Interviewer: The target is the NADPH-dependent reductive aminase-like C-terminal domain-containing protein from Actinomycetes.

Target sequence: MMWSILNAWLQGTALLRTAGVDAATYAPFAQQIATVVAEWLPGHAEQVDSGSFRAEVSALETDARAMAHLIEESEAAGVNAELPKLFKAMADRSIAAGHGGEQYPVLIEEFGKPGDA

Starting nanobody, numbered sequentially: EVQLVESGGGVVQPGGSLRLSCAASGFTISKALMYWYRQAAGIERELIASISPPGSIYYVDSVKGRFTISRDNSENTMYLQMNSLRAEDTGLYYCAKLEEITYDFDTGRITLPLVWGQGTLVTVSS

The two are predicted to dock like this:
């Protein structure tokens, strides 16, 4: 969890610096976003435990479109996009399996698969 | 009420200099991320420089080495020193203050809402 949060913050920091926003200005905002997302975890855990992934916040296909936008903005600004590309690759596989209308924690099934071989 | 008042624009020859001022009221300028933007005719506003609360500075490449952003916290005023002016620097110059950053959880977009001054005109002509 720790490295994922730090990596996401660093990705956003690199992008926002191209818009004249320094790390000190972004950090408290990123902290607020992380707090909001953390509040979703109890409900997401219930979905993982039940195996029922009804979209209540957003559908996975909506999240994948947002990831694509982040990749495009990052590449246009000359910022490394490896992180959002990893997220999108996982989301795309889940959507291809028919889960595009489900909520984000349906991606738990991607983590239950062995690495590609 | 947050207000920003630009001044110091005018007509100068190529290679000349101008110093723009942005007088702030309704907030403490040293606690805000502050910007200079410019707008040439028929073009969208262009970010040219910023200064953060701790004093971190950003410049767009086209003005690096020619323009200097600064602030005087005792006067609650930001400045833009413009040297080696070129015809392409002609435009309306705005100062701006970042309000709270917002995030759209559906689109994943960050929005940087700004409060704008009225602008001061800079004309570089031979």
């Amino acid at each position: 969890m720790m490295w994922s949060i730090l990596n996401a913050w660093l990705q956003g920091t690199a992008l926002l610096r191209t818009a004249g926003v320094d790390a000190a200005t972004y950090a408290p905002f990123a902290q607020q976003i992380a707090t909001v997302v953390a509040e979703w975890l109890p409900g997401h855990a219930e979905q993982v435990d039940s195996g029922s992934f009804r979209a209540e916040v957003s559908a996975l296909e909506t999240d994948a479109r947002a990831m694509a936008h982040l990749i495009e903005e990052s590449e246009a600004a000359g910022v490394n996009a490896e992180l959002p590309k990893l997220f999108k690759a996982m989301a795309d596989r889940s959507i291809a399996a028919g889960h595009g209308g489900e909520q984000y924690p349906v991606l738990i099934e991607e983590f239950g698969k062995p690495g590609d071989a | 009420e947050v207000q920003l008042v630009e001044s110091g624009g005018g007509v100068v020859q190529p290679g000349g200099s101008l110093r723009l001022s942005c007088a702030a009221s309704g907030f403490t300028i040293s606690k805000a991320l502050m910007y200079w933007y410019r707008q040439a005719a028929g073009i969208e506003r262009e970010l040219i420089a910023s200064i953060s609360p701790p004093g971190s500075i950003y410049y767009v490449d086209s003005v690096k080495g020619r323009f200097t952003i600064s602030r005087d916290n005792s006067e609650n005023t930001m400045y833009l020193q413009m040297n080696s002016l070129r015809a392409e620097d002609t435009g309306l110059y705005y100062c701006a203050k970042l309000e709270e950053i917002t995030y759209d959880f559906d689109t994943g977009r960050i929005t940087l809402p700004l409060v704008w001054g009225q602008g001061t005109l800079v004309t570089v002509s031979s």

Every structure and effect discussed here is predicted, and none is measured.

In the first step, do the binder mutations L33T and L112Y improve recognition of the target?

Designer: No, predicted recognition is far worse. In the parent, meaning the best design so far, L33 in CDR1 and L112 in CDR3 both rest against target V21, and L112 also meets target L16. The variant has no reliable placement. Threonine may be too polar for this hydrophobic spot, or tyrosine too bulky.

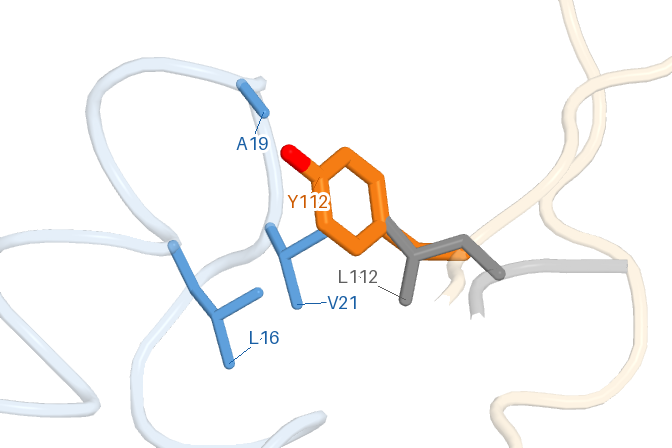
Binder mutation L112Y is shown near target L16, A19 and V21, with the old side chain gray, the new one orange and target residues blue. Each close-up shows one of several predicted models, with close polar atoms joined by dashes; the text counts only contacts that most of the models share.

Interviewer: Do S50L and I101W do anything to binding at all?

Designer: Yes, they greatly weaken it in the prediction. The parent's S50 in CDR2 hydrogen-bonds to the backbone of target G20, while I101 in CDR3 leans on target F29. Leucine's side chain cannot make that bond, and tryptophan may crowd its neighbors, but no dependable complex emerges to show which matters.

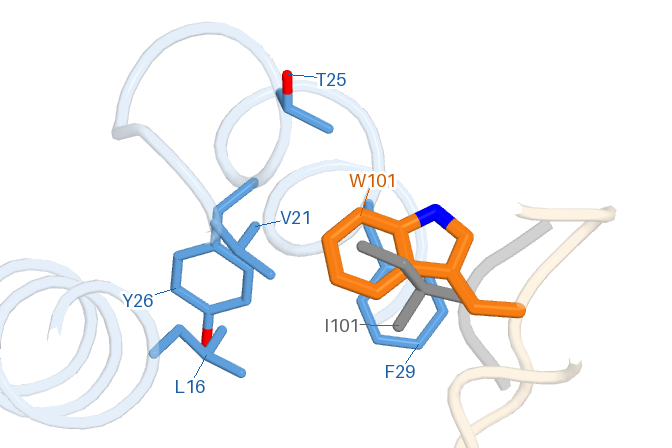
Binder mutation I101W is shown with target L16, V21, T25, Y26 and F29.

Interviewer: Do S56T and D106F give the target a stronger partner than the parent?

Designer: Yes, a stronger predicted partner, and both mutations carry forward. In CDR2, T56 lies against target D22, as serine does. In CDR3, D106 only grazes target T62 and A66, while F106 also brushes V57 and S58. Trading a charge for an aromatic ring may suit this edge of the interface, though neither mutation can take the credit alone.

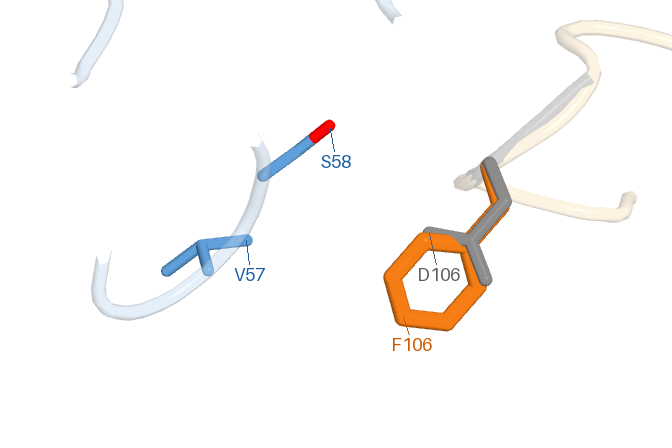
Binder mutation D106F is shown beside target V57 and S58.

Interviewer: Does the variant with S50N and F105L weaken or strengthen the association?

Designer: It sharply weakens the modelled association, leaving no convincing bound arrangement. The parent's F105 in CDR3 covers target I33, V36 and W40, a hydrophobic helical surface that the smaller leucine probably fills less well. Asparagine at binder position 50 can form hydrogen bonds, but may be too long to reproduce serine's bond to target G20.

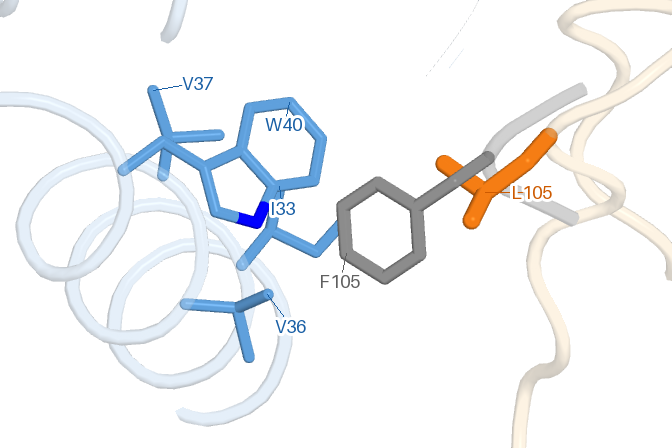
Binder mutation F105L is shown with target I33, V36, V37 and W40.

Interviewer: How would you classify the effect of K31E and P53A on affinity: enhancing, neutral or detrimental?

Designer: Enhancing, by prediction, so this becomes the parent. Neither lysine nor glutamate at CDR1 position 31 holds a lasting contact with the target. In CDR2, P53 skims target T25, and alanine gives up even that. The contacts don't explain the gain.

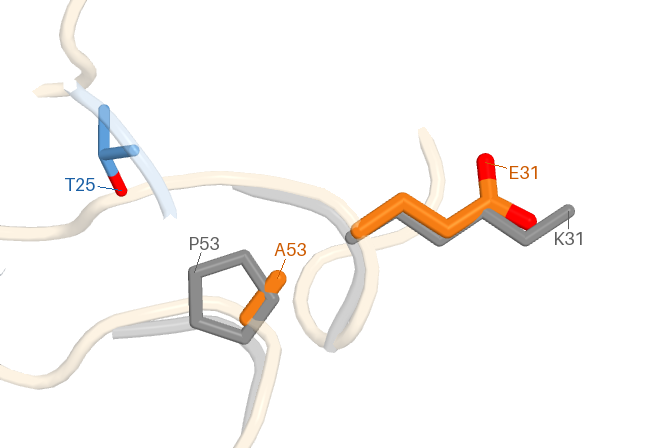
Binder mutations P53A and K31E are shown with target T25.

Interviewer: Do Y58V and T102V leave binding unchanged?

Designer: No, computed binding goes down, and the parent stays. Its Y58 in CDR2 hydrogen-bonds to the backbone of target T18 and lies over G20, whereas the short valine only brushes target R17. CDR3 position 102 grazes target F29 either way, but binder I110 loses its packing against that ring. Either loss could contribute.

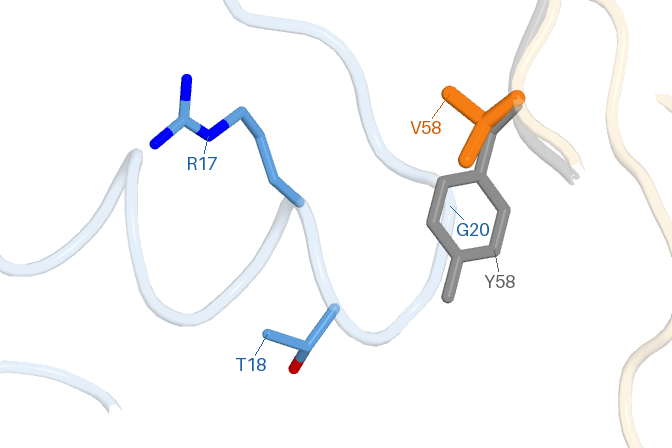
Binder mutation Y58V is shown near target R17, T18 and G20.

Interviewer: Does pairing Y58M with L112Y confer improved recognition?

Designer: No, predicted recognition worsens greatly, with no trustworthy placement. Methionine lacks the hydroxyl that presumably lets Y58 bond to target T18, and tyrosine again replaces the leucine against target L16 and V21. Two poor results cast suspicion on L112Y, although each includes another mutation.

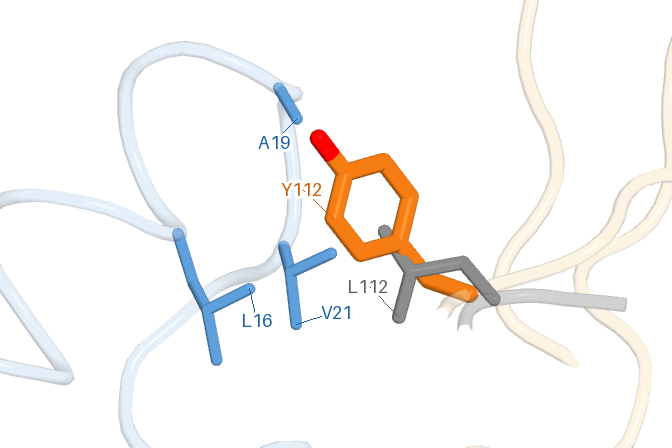
Binder mutation L112Y is shown beside target L16, A19 and V21.

Interviewer: Do Y58R and G108D have any effect on binding?

Designer: Yes, they are expected to weaken it severely, and the binder's position becomes uncertain. Arginine puts a flexible, charged chain where a flat ring meets target T18 and G20. G108 in CDR3 lightly touches target A66, and aspartate there may crowd the helix or strain the loop.

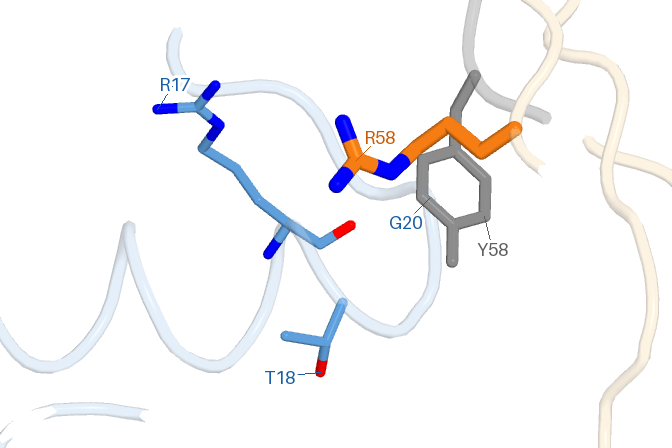
Binder mutation Y58R is shown with target R17, T18 and G20.

Interviewer: With S52Q and Y103L, does the target get a stronger partner?

Designer: No, a far weaker one in the prediction, without a credible complex. The parent's S52 in CDR2 nestles against target D22 and hydrogen-bonds to it, while Y103 in CDR3 spans target F29 and I33. Glutamine may overshoot that short polar contact, and leucine lacks tyrosine's broad aromatic face.

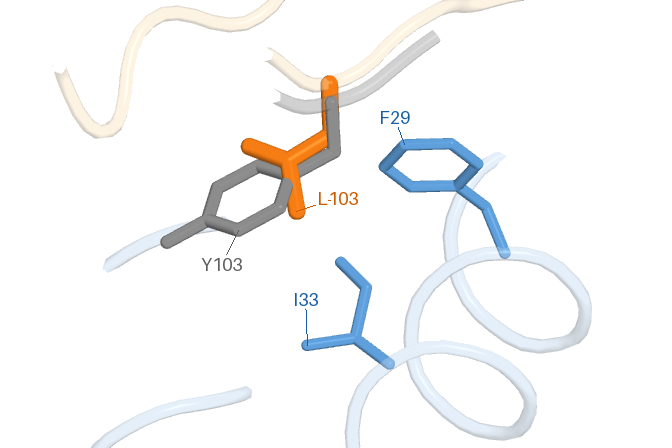
Binder mutation Y103L is shown beside target F29 and I33.

Interviewer: Do L33Q and I101L weaken or strengthen the association?

Designer: They greatly weaken the computed association, and no clear binding mode remains. Glutamine brings a polar amide to the position facing target V21, which plausibly costs hydrophobic contact. I101L looks mild, but moving the side chain's branch point could alter the fit against target F29.

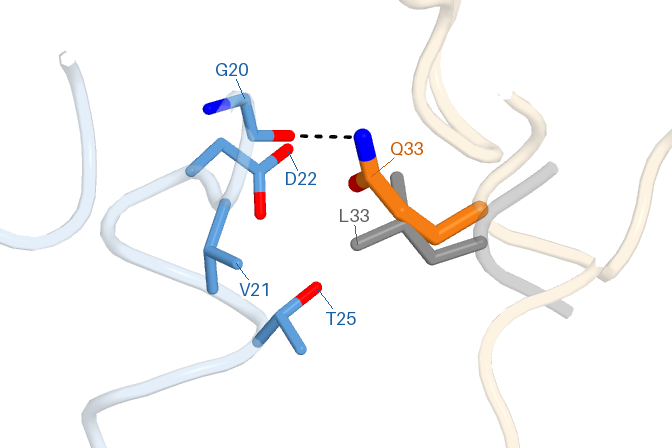
Binder mutation L33Q is shown with target G20, V21, D22 and T25.

Interviewer: Are I101M and I110Y enhancing, neutral or detrimental for affinity?

Designer: Enhancing for predicted affinity, and both join the parent. M101 keeps the contact with target F29. In CDR3, I110 meets target L16 and F29, while Y110 retains those, adds Y26 and I33, and hydrogen-bonds to Y26. Elsewhere, binder Y58 gains packing against target T18, and binder L112 loses it against target L16. A ring that fills hydrophobic space and brings its own hydrogen bond is a plausible explanation, but methionine may contribute too.

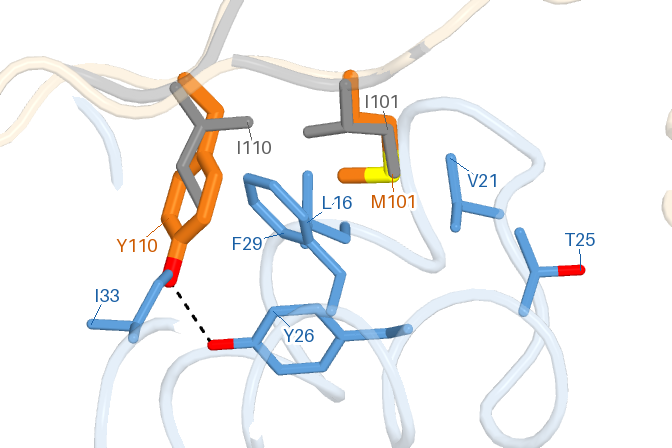
Binder mutations I110Y and I101M are shown with target L16, V21, T25, Y26, F29 and I33.

Interviewer: Is binding unchanged by T107A and Y110N?

Designer: No, modelled binding falls steeply, with no reliable orientation. Asparagine is probably too small and polar to replace tyrosine across target L16, Y26, F29 and I33. T107 in CDR3 only skims target A66 and H69, though alanine there could also affect the loop's shape.

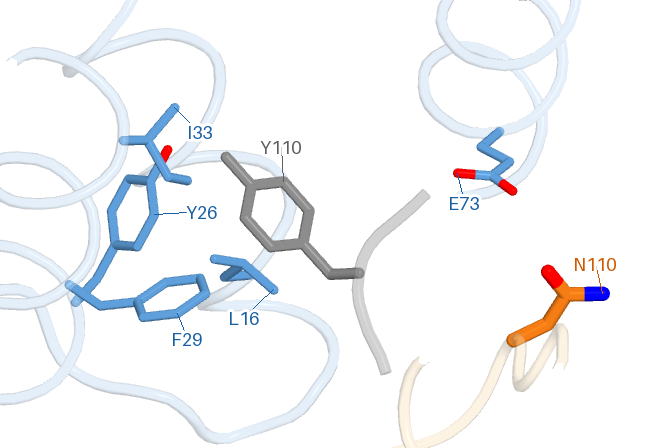
Binder mutation Y110N is shown with target L16, Y26, F29, I33 and E73.

Interviewer: Do Y35T and Y103V improve recognition of the target?

Designer: No, recognition is predicted to be much worse. The parent's Y35 in CDR1 hydrogen-bonds to the backbone of target A19 and sits against G20, while threonine keeps no stable contact. V103 still meets target F29 and I33, as tyrosine does. That points toward lost reach at position 35, without clearing the smaller valine.

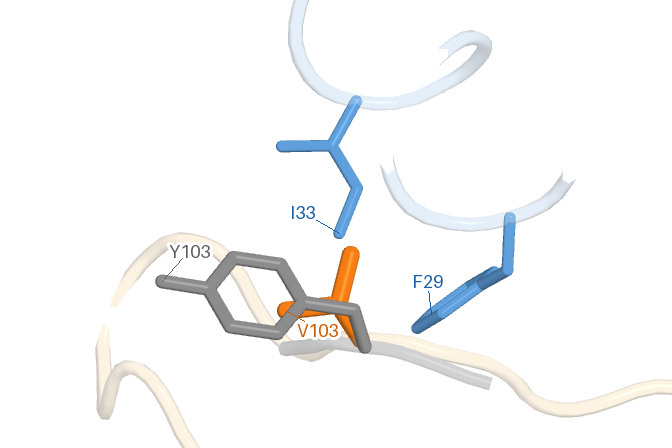
Binder mutation Y103V is shown near target F29 and I33.

Interviewer: Do Y35L and F106V change binding at all?

Designer: Yes, predicted binding becomes far weaker, and the complex is poorly defined. Leucine's side chain cannot bond to the backbone of target A19. In the current parent, F106 rests against target S58, which valine may be too short to reach.

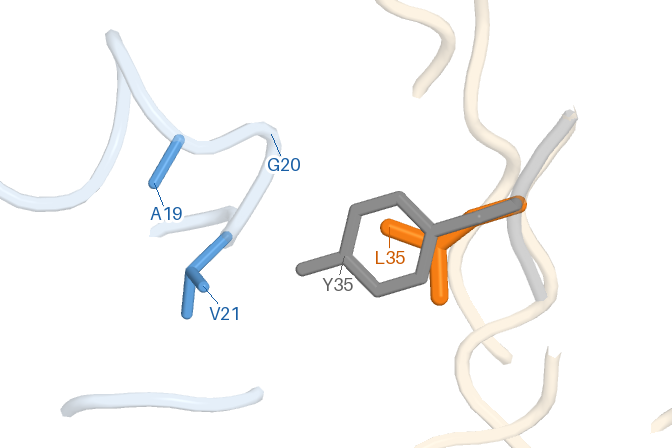
Binder mutation Y35L is shown with target A19, G20 and V21.

Interviewer: Do Y35V and F106L make a stronger partner than the parent?

Designer: No, a much weaker one by prediction, again with no dependable placement. Valine cannot supply the bond to target A19, and leucine removes the ring beside target S58. Every replacement of binder Y35 accompanies a large loss, suggesting that its length and hydroxyl both matter, although it never changes alone.

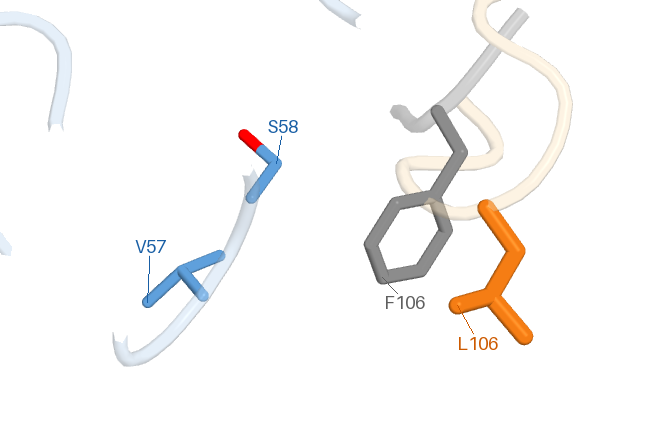
Binder mutation F106L is shown near target V57 and S58.

Interviewer: Which design ranks best overall?

Designer: The one carrying K31E, P53A, S56T, I101M, D106F and I110Y. It ranks far above the start in predicted binding, with moderate confidence in its modelled interface.

Its sequence is: EVQLVESGGGVVQPGGSLRLSCAASGFTISEALMYWYRQAAGIERELIASISAPGTIYYVDSVKGRFTISRDNSENTMYLQMNSLRAEDTGLYYCAKLEEMTYDFFTGRYTLPLVWGQGTLVTVSS

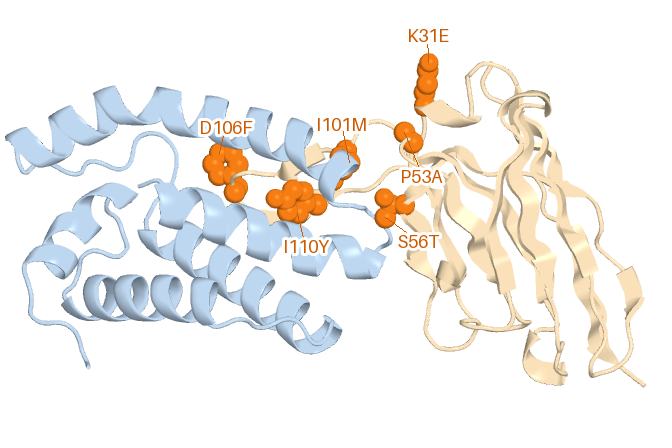
The whole final complex is shown with the target pale blue, the binder pale orange and side chains that differ from the start as orange spheres.

Interviewer: What does this target want from a binder?

Designer: The predictions favor two kinds of contact. The target's hydrophobic helical surface suits large, mostly aromatic CDR3 side chains: F105 against target I33, V36 and W40, Y103 against target F29 and I33, and Y110 across target L16, Y26, F29 and I33. Binder M101 adds flexible packing on target F29.

The target's stretch from T18 to D22 suits hydrogen-bonding groups of the right length. Binder Y35 and Y58 reach the backbone of target A19 and T18, respectively. The short binder S50 bonds to target G20, and binder S52 and T56 bond to target D22. Alongside them, binder L33 and L112 cover target V21, and framework L47 meets target A19. At the edges, binder F106 rests on target S58, and binder R109 contacts target H69 and forms a salt bridge with E73, though no step varies L47 or R109.

Because the mutations come in pairs, rules for single positions are inferences. Still, the predictions argue against shrinking the binder's interface aromatics, lengthening S50 or S52, making L33 polar, or putting bulky rings at positions 101 and 112.